The target is thymidylate kinase: MSVSIQTNAPSAQTSTASSTLPESNASQTTTAPIVGRFISFEGTEGVGKTTAIEQLCLQLEKNGIQYLRTREPGGSPFAERLRDILLDPATEIEDDTELLLLFAARCDHMQQVILPALQRGTWVVCDRFTDSTIAYQGFGRGHGDKAILTKIETLIEQFVIQLPELTLWLDLPVAEGMARANKRSAADRFEQQAMAFFTWVHTGFSQLASSHPERIQRIDASGSTDEVSARIWQAVVDRFDVE

The starting design is a 94-residue minibinder: MSEARRELARFQRSLQGRLERAMRAVEDDPDAAHEVKRLTWALETLAELQRRLAEGGDDEVAAIDAETEVLVGRLFRFAFLLGSERFARGLFSN

Predicted complex (target, then binder):
Amino acid sequence: MSVSIQTNAPSAQTSTASSTLPESNASQTTTAPIVGRFISFEGTEGVGKTTAIEQLCLQLEKNGIQYLRTREPGGSPFAERLRDILLDPATEIEDDTELLLLFAARCDHMQQVILPALQRGTWVVCDRFTDSTIAYQGFGRGHGDKAILTKIETLIEQFVIQLPELTLWLDLPVAEGMARANKRSAADRFEQQAMAFFTWVHTGFSQLASSHPERIQRIDASGSTDEVSARIWQAVVDRFDVE
Amino acid sequence: MSEARRELARFQRSLQGRLERAMRAVEDDPDAAHEVKRLTWALETLAELQRRLAEGGDDEVAAIDAETEVLVGRLFRFAFLLGSERFARGLFSN
């Protein structure tokens, strides 16, 4: 999968297009590009992702950066309708149908919301994206089965135009959260399956981060909100050279 | 068999507690409405499994065990698509 990103930093270009120079050079200078940055947040539930996103958005505002906060599944009018269908327990569909609906929603979200914002110079902060599908459907439900992972990867390759430039994986050890849950009765089938499910999801995120270190940055989600938010902001500053 | 009945009863109580928490959250979090709907559906499905176990006895145990695993899998299929921190907090906070 190609993450063909315009890498022209807002402050770092060579030619001046304000003169009578050929217009083609003007589109490639630092004075011209207003391409937004595409950031996604990933992680299991309970890691503090909502608060972390809020804090990043506050930092973007403080730095005068235009941004759009969005989420998946959903984010566009049509994708939100698909989200409602996916979340309705009356929807009885097979796993493949679920994947196709997830990617239909994602395709519309990309085309109607994300790409237009990036092209305007607006940053996009997206709560979950393709990595969630791999982690939850591929690992949580599929237990890392290669046929299922290949299917998801094929859909990403064929239908996802652009991946995030930076994915912030908020990592909190599953054992820490589950040690607290395990004080409940050992016979609670729901809690036991939830533990196994989240362990598989965490494995999925860990393997994704190992496979894509150029895009996915692990953020230690332990500690205070301020500590986690500082780690996130530093990752954004380092990646995008924000001042 | 009596173990199967006790397991389903514990599961039912756990889901009911989660439903009550989700219902308290619904005015503050629109995604909690989806959680209420899912938990209501799960409790209705579980009640049918409990009824079948009571009527069919040992002959139903294997089928009910399999259907309970499907129920749990379906319950989790959608929980994380919402990004709902409220649902997960019940799993990781005590």
């Amino acid at each position: 999968m190609s993450v063909s990103i315009q890498t022209n930093a807002p402050s770092a270009q060579t030619s001046t297009a304000s003169s009578t120079l050929p217009e083609s050079n003007a589109s490639q200078t630092t004075t011209a590009p207003i391409v937004g940055r595409f950031i996604s947040f990933e992680g299991t539930e309970g890691v503090g992702k909502t608060t972390a996103i809020e804090q990043l958005c506050l930092q973007l505002e403080k730095n005068g950066i235009q941004y759009l906060r969005t989420r998946e599944p959903g984010g566009s009018p049509f994708a939100e309708r698909l989200r409602d269908i996916l979340l309705d327990p009356a929807t009885e569909i097979e796993d493949d149908t679920e994947l196709l609906l997830l990617f239909a929603a994602r395709c519309d979200h990309m085309q109607q919301v994300i790409l237009p914002a990036l092209q305007r110079g607006t940053w996009v902060v997206c709560d979950r994206f393709t990595d969630s599908t791999i982690a939850y459907q591929g690992f949580g439900r599929g237990h890392g089965d290669k046929a299922i992972l290949t299917k998801i990867e094929t859909l990403i390759e064929q239908f996802v135009i652009q991946l995030p430039e930076l994915t912030l994986w908020l990592d909190l050890p599953v054992a820490e959260g589950m040690a607290r849950a395990n004080k409940r009765s050992a016979a609670d089938r729901f809690e036991q399956q939830a533990m196994a499910f989240f362990t598989w999801v965490h494995t999925g995120f860990s393997q994704l981060a190992s496979s894509h270190p150029e895009r996915i940055q692990r953020i230690d989600a332990s500690g205070s909100t301020d500590e986690v938010s500082a780690r996130i902001w530093q990752a954004v500053v380092d990646r995008f050279d924000v001042e | 068999m009596s173990e199967a009945r006790r397991e389903l009863a514990r599961f039912q109580r756990s889901l009911q507690g989660r439903l009550e928490r989700a219902m308290r959250a619904v005015e503050d979090d629109p995604d909690a409405a989806h959680e209420v709907k899912r938990l209501t559906w799960a409790l209705e499905t579980l009640a049918e499994l409990q009824r079948r176990l009571a009527e069919g006895g040992d002959d139903e145990v294997a089928a009910i065990d399999a259907e309970t695993e499907v129920l749990v899998g379906r319950l989790f299929r959608f929980a994380f698509l919402l990004g709902s921190e409220r649902f997960a907090r019940g799993l990781f906070s005590n």

The binder begins with three helices and a trailing loop laid against the enzyme. Its F11, L75, F76 and several loop residues cover a hydrophobic patch formed by target F190, A194 and F198. Its second helix rests on target L87 and P89, and salt bridges reach target residues including R83, E98 and R189. All structures and outcomes here are computed, and none has been confirmed by experiment. Each trial changes the binder and is compared with the current lead, initially the starting design.

If F80Y and N94E were adopted, would they be worth keeping? Not especially; predicted binding barely changes. On helix 3, F80 only grazes target F198, whereas the tyrosine, in a shifted pose, lies against target R128, Y136 and Q137 and makes a backbone hydrogen bond with R128. The binder's last residue trades a faint contact with target A181 for one with E191. Extra contacts need not mean a better design, and the lead stays.

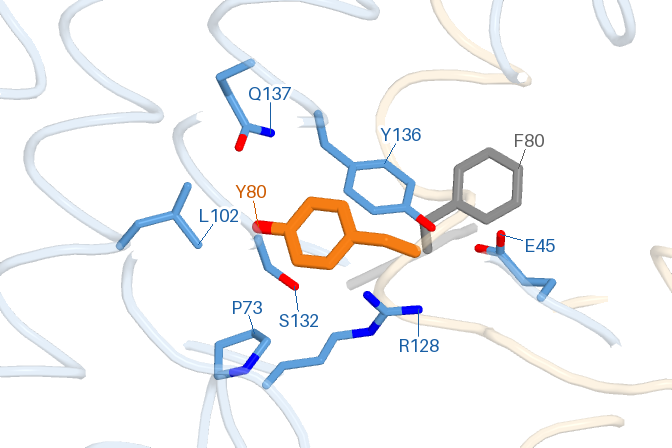
F80Y near target R128, Y136 and Q137, with the old side chain gray, the new one orange and target residues blue. Throughout, dashed lines are the polar contacts of just the one model drawn; the discussion ignores those that don't recur across predictions.

Do E85N and N94Q sacrifice binding strength? No, predicted strength is preserved, though neither change is kept. Binder E85 brushes the target around G46 and G48, and binder N94 brushes target A181. Neither replacement holds a steady contact, which suggests these light touches from the loop contribute little in this pose.

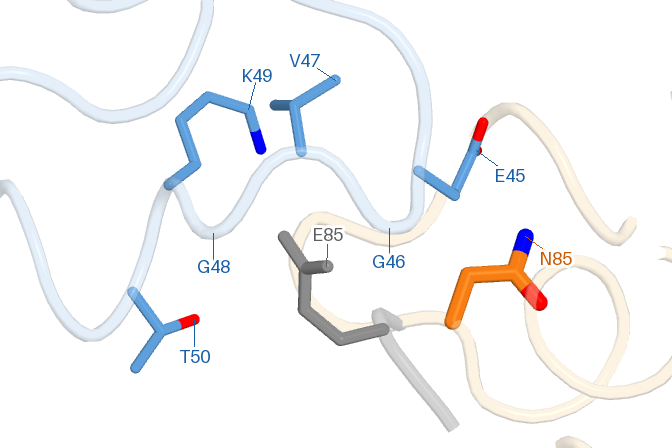
E85N beside the target stretch from E45 to T50.

Suppose R77G and L81I were present. Would the binder be poorer? No, it is predicted to be about as good. Glycine gives up the salt bridge to target E98 and makes a backbone hydrogen bond with target Q137. The pose shifts, and position 81, previously without a steady partner, settles against target P73, R83 and L87. Gains and losses on helix 3 may cancel, and the lead is unchanged.

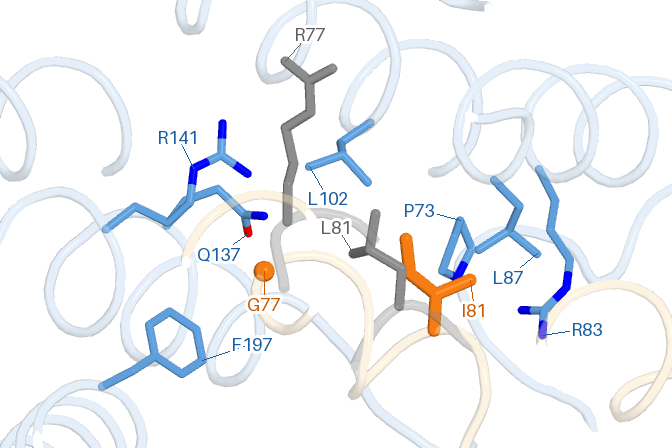
L81I and R77G with target P73, R83, L87 and Q137.

Would you expect L91F and N94D to help the binder engage? No, modelled engagement seems unaffected, and both are left behind. In the binder's loop, L91 sits on target A194 and F198, while the larger phenylalanine lies against target E191 instead. The aspartate only skims target R180 and R184, so the binder's tip remains peripheral.

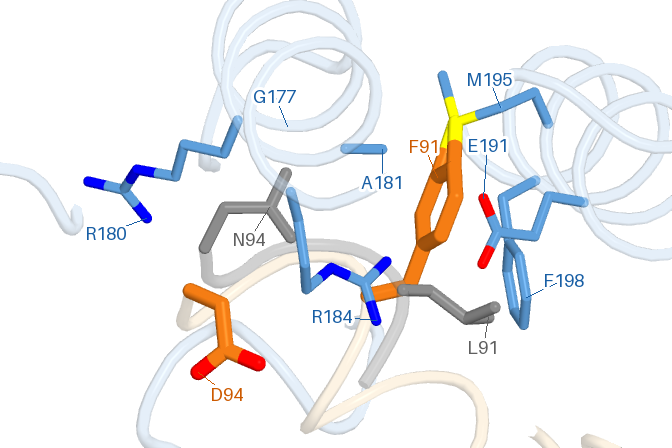
L91F and N94D near target R180, R184, E191 and F198.

Could S14F and R77Q give the binder a tighter hold? No, the predicted hold stays similar, so the lead stands. On helix 1, phenylalanine turns serine's glancing contact with target F190 into real packing. Glutamine replaces the salt bridge to target E98 with hydrogen bonds to E98 and R141. It also removes a positive charge near target R141, which may offset the lost bridge.

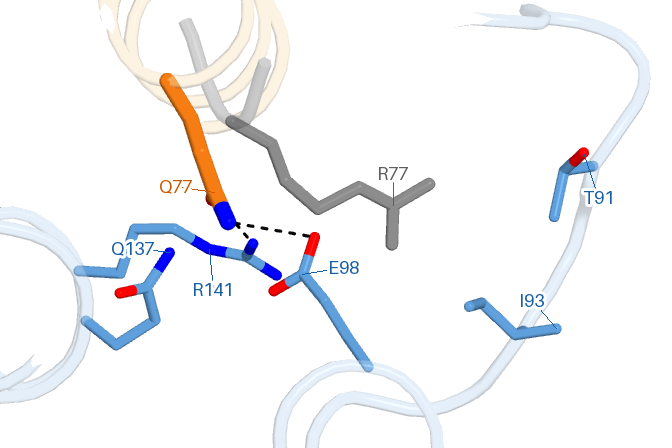
R77Q with target E98, Q137 and R141.

What consequence do A4L and R38E have for binding? Predicted binding becomes much stronger, and this design becomes the current lead. The local contacts do not explain it. L4 on helix 1 just reaches target R189, where alanine had no steady contact, and E38 on helix 2 skims target L87 and P89 as arginine did.

The pose does shift. Binder F80 gains a backbone hydrogen bond with target E45, and binder E7 and F76 meet target A187 and Q193, respectively. Binder D31 loses its bridge to target R71, and binder L91 leaves target A194. This reseating may be the benefit, but neither change can be credited alone.

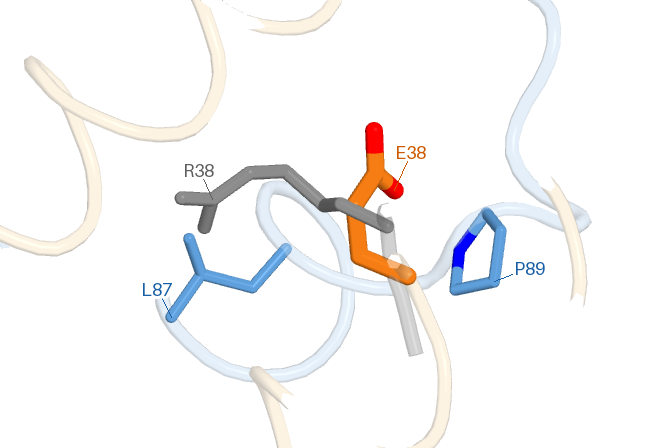
R38E beside target L87 and P89.

If V72I and R77K were adopted, would they be worth keeping? No, predicted binding declines. Both helix 3 changes are conservative: isoleucine still rests on target F190 and Q193, and lysine still pairs with target E98 near R141. Binder E7 loses its contact with target A187, but the contacts offer no clear reason for the decline.

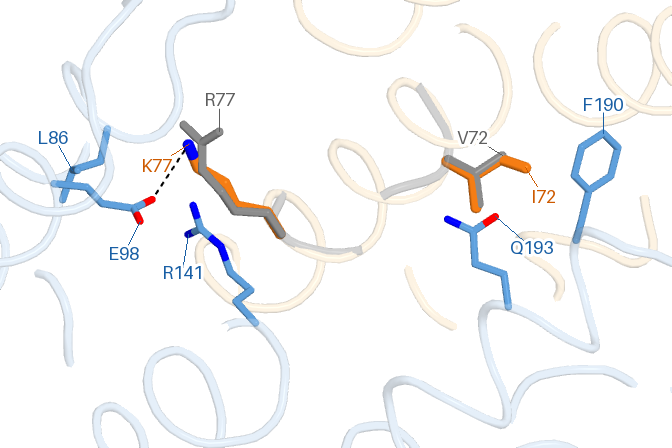
R77K and V72I with target E98, R141, F190 and Q193.

Do F80L and E85K sacrifice binding strength? Yes, a great deal of predicted strength is lost, and both are dropped. In the current lead, F80 lies against target R128, S132 and Y136 and has its backbone hydrogen bond with E45. Leucine retains only Y136. Binder E85 hydrogen bonds to the backbone of target G48 and K49, while lysine finds no steady partner, and the pose shifts.

A flat ring may fill the site at 80 better, and backbone NH groups generally suit a carboxylate more than a positive charge. Either change, or both, could be responsible.

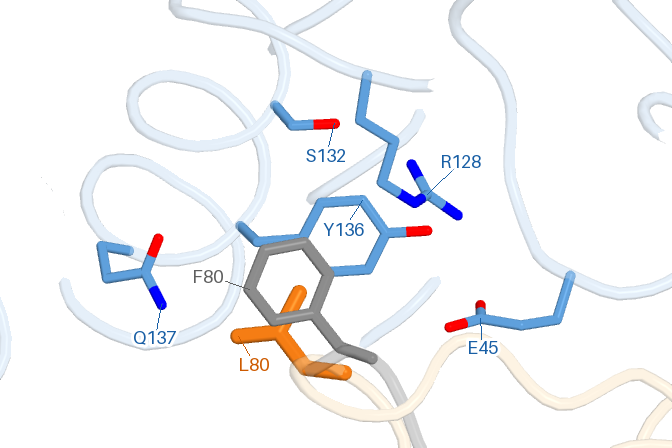
F80L among target E45, R128, S132 and Y136.

Suppose W41S and F80H were present. Would the binder be poorer? No, it is predicted to be better, and it becomes the current lead. Serine on helix 2 still meets target P89 despite being far smaller than tryptophan. Histidine keeps the backbone hydrogen bond with target E45 and the packing against R128 and Y136, though not S132. Elsewhere, binder L81 gains target P73, and binder R74 loses its hydrogen bond to the backbone of target P89. A polar ring may suit the charged neighbours of position 80, but the two changes are not tested separately.

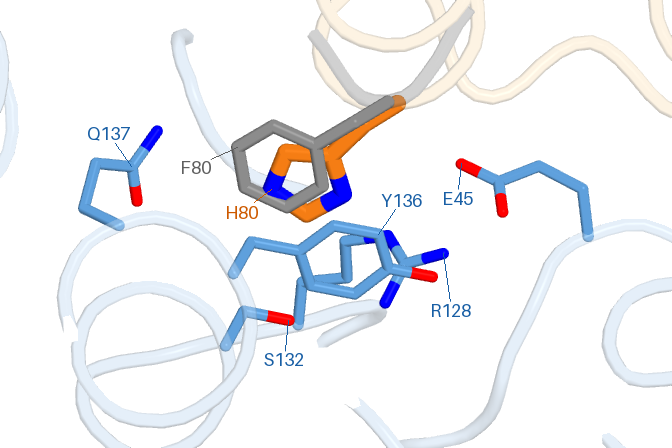
F80H among target E45, R128, S132 and Y136.

Would you expect E7D and E69Q to help the binder engage? No, computed engagement looks much the same, and the lead holds. The shorter acid on helix 1 keeps the salt bridge to target R189 and adds contact with F190, but sits near the like charge of target D188. On helix 3, glutamine reproduces glutamate's contacts with target Q193, so those seem not to require a charge.

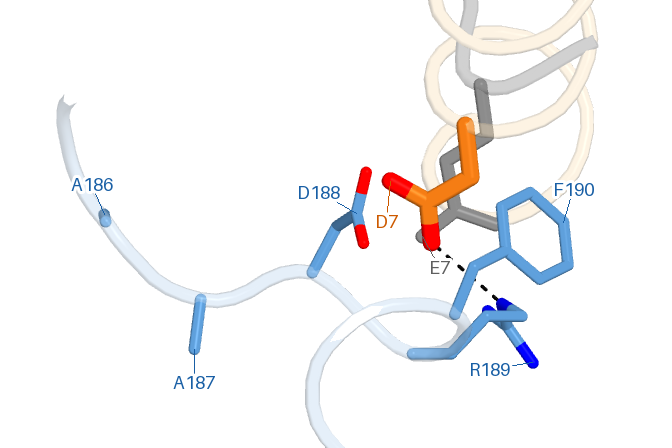
E7D beside target D188, R189 and F190.

Could E69Q and E85D tighten the binder's hold? No, the modelled hold stays similar, and neither is kept. Binder Q69 again preserves the contacts with target Q193. In the current lead, E85 hydrogen bonds to the backbone of target G46, whereas the shorter aspartate only grazes that loop here, with no evident overall cost.

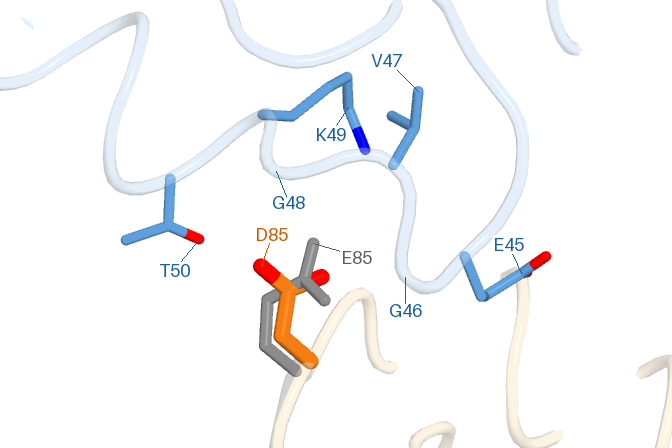
E85D near target G46, G48, K49 and T50.

What do F11K and F76D do to binding? Predicted binding becomes far weaker, and the pair is discarded. In the current lead, F11 on helix 1 lies against target F190, and F76 on helix 3 covers target Q193, A194 and F197. The variant cannot be placed reliably, so its contacts are unknown. Burying charges against this largely hydrophobic surface is probably costly, although the share of each change is unclear.

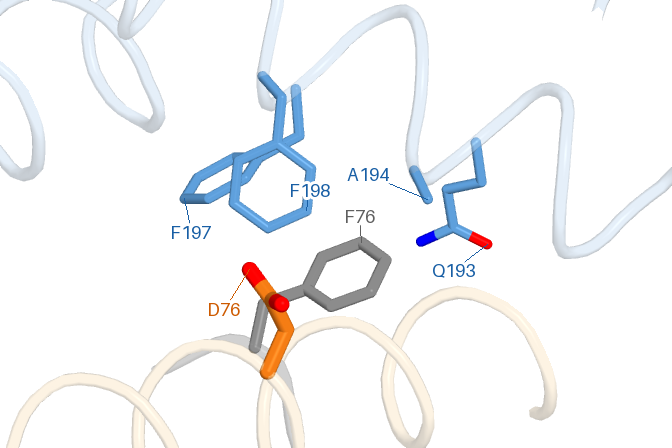
F76D, laid onto the earlier design's pose, with target Q193, A194, F197 and F198.

If L4K and E7V were adopted, would they be worth keeping? Not especially; predicted binding hardly moves. Lysine puts a positive charge near target R189, which leucine only brushed, and valine exchanges the salt bridge to R189 for contact with target A186. Both look unfavourable electrostatically, so this end of helix 1 appears forgiving.

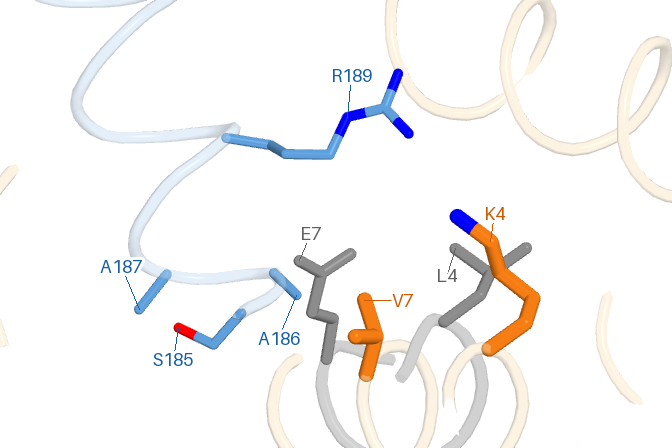
E7V and L4K near target A186 and R189.

Do E7D and T68S sacrifice binding strength? No, computed strength is preserved, and the lead remains. Aspartate again keeps the bridge to target R189, while touching F190 and the like-charged D188. On helix 3, serine meets target F190 where threonine had no steady contact. Binder L8 also reaches F190, yet the added packing brings no clear gain.

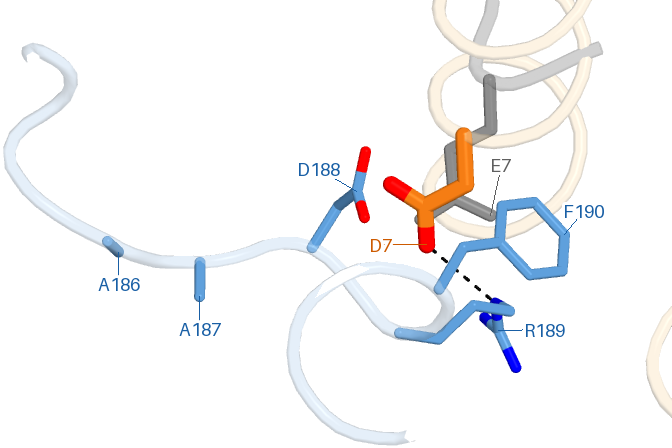
E7D with the target stretch from A186 to F190.

Suppose D31Y and D65A were present. Would the binder be poorer? No, it is expected to bind about as well, and the lead is unchanged. D31 on helix 2 bridges to target R83, and D65 on helix 3 to target R189. Their replacements make only faint contact with those arginines. These bridges may add little, as is common where water competes for the charges.

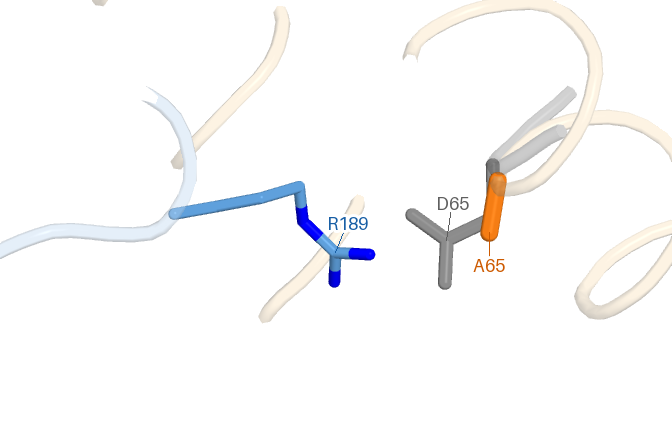
D65A beside target R189.

Would you expect E7D and F11L to help the binder engage? No, predicted engagement seems unaffected, so neither is carried forward. Aspartate still pairs with target R189, and leucine takes over phenylalanine's contact with target F190. Position 11 therefore seems able to do its job with a hydrophobic side chain that has no ring.

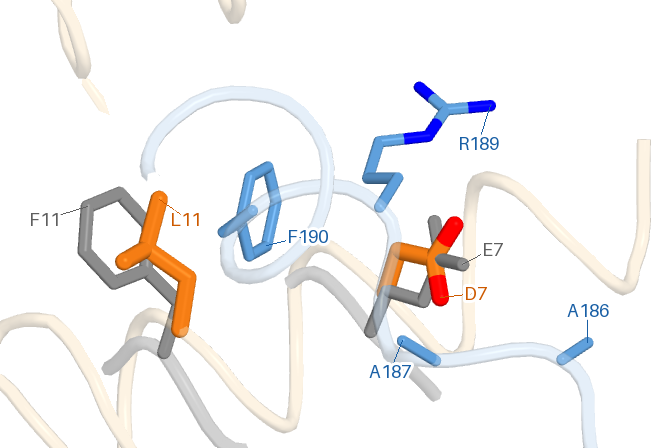
E7D and F11L with target R189 and F190.

Could T68S and E85D give a tighter hold? No, the predicted hold is similar, and the lead stays. Binder S68 again picks up target F190. This time aspartate retains glutamate's hydrogen bond to the backbone of target G46, so either acid can reach that loop in the models.

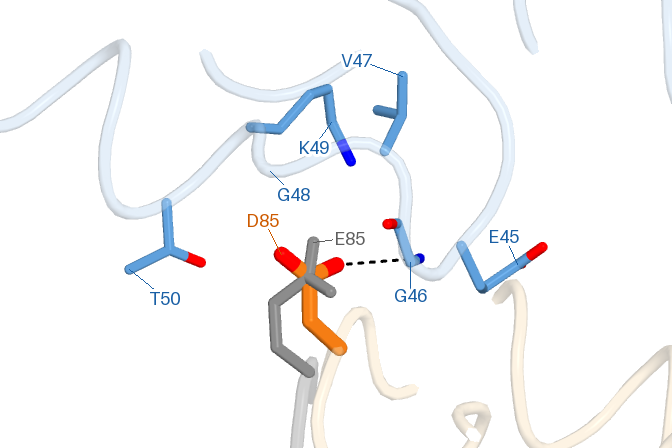
E85D beside target G46 and its neighbours from E45 to T50.

The best design overall carries A4L, R38E, W41S and F80H, and is predicted, with a confidently modelled interface, to bind far better than the start: MSELRRELARFQRSLQGRLERAMRAVEDDPDAAHEVKELTSALETLAELQRRLAEGGDDEVAAIDAETEVLVGRLFRFAHLLGSERFARGLFSN

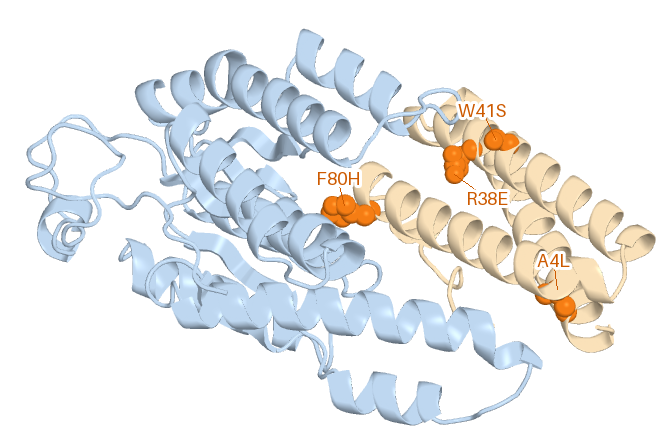
The final complex, with the target pale blue, the binder pale orange and the side chains that differ from the start as orange spheres.

What does this target want from a binder? The predictions favor hydrophobic cover for target F190, A194, F197 and F198, supplied by binder F11, V72, F76 and F92, with leucine an acceptable substitute at 11. They also favor a ring at binder position 80 against target R128 and Y136, with histidine in the best design. Nearby, binder E85 reaches the backbone of target G46, and aspartate is tolerated there. Binder H34, F78 and L82 surround target L87, and binder R77 pairs with target E98. The gains come as pairs, L4 with E38 and S41 with H80, and are best kept that way.

The combinations to avoid are charges at binder positions 11 and 76, leucine at 80 with lysine at 85, and, less severely, isoleucine at 72 with lysine at 77. The salt bridges from binder positions 7, 31 and 65 appear negotiable, as does the residue at 94. In these predictions, keeping the hydrophobic patch covered and the region around position 80 well seated seems to matter more than adding contacts at the edges.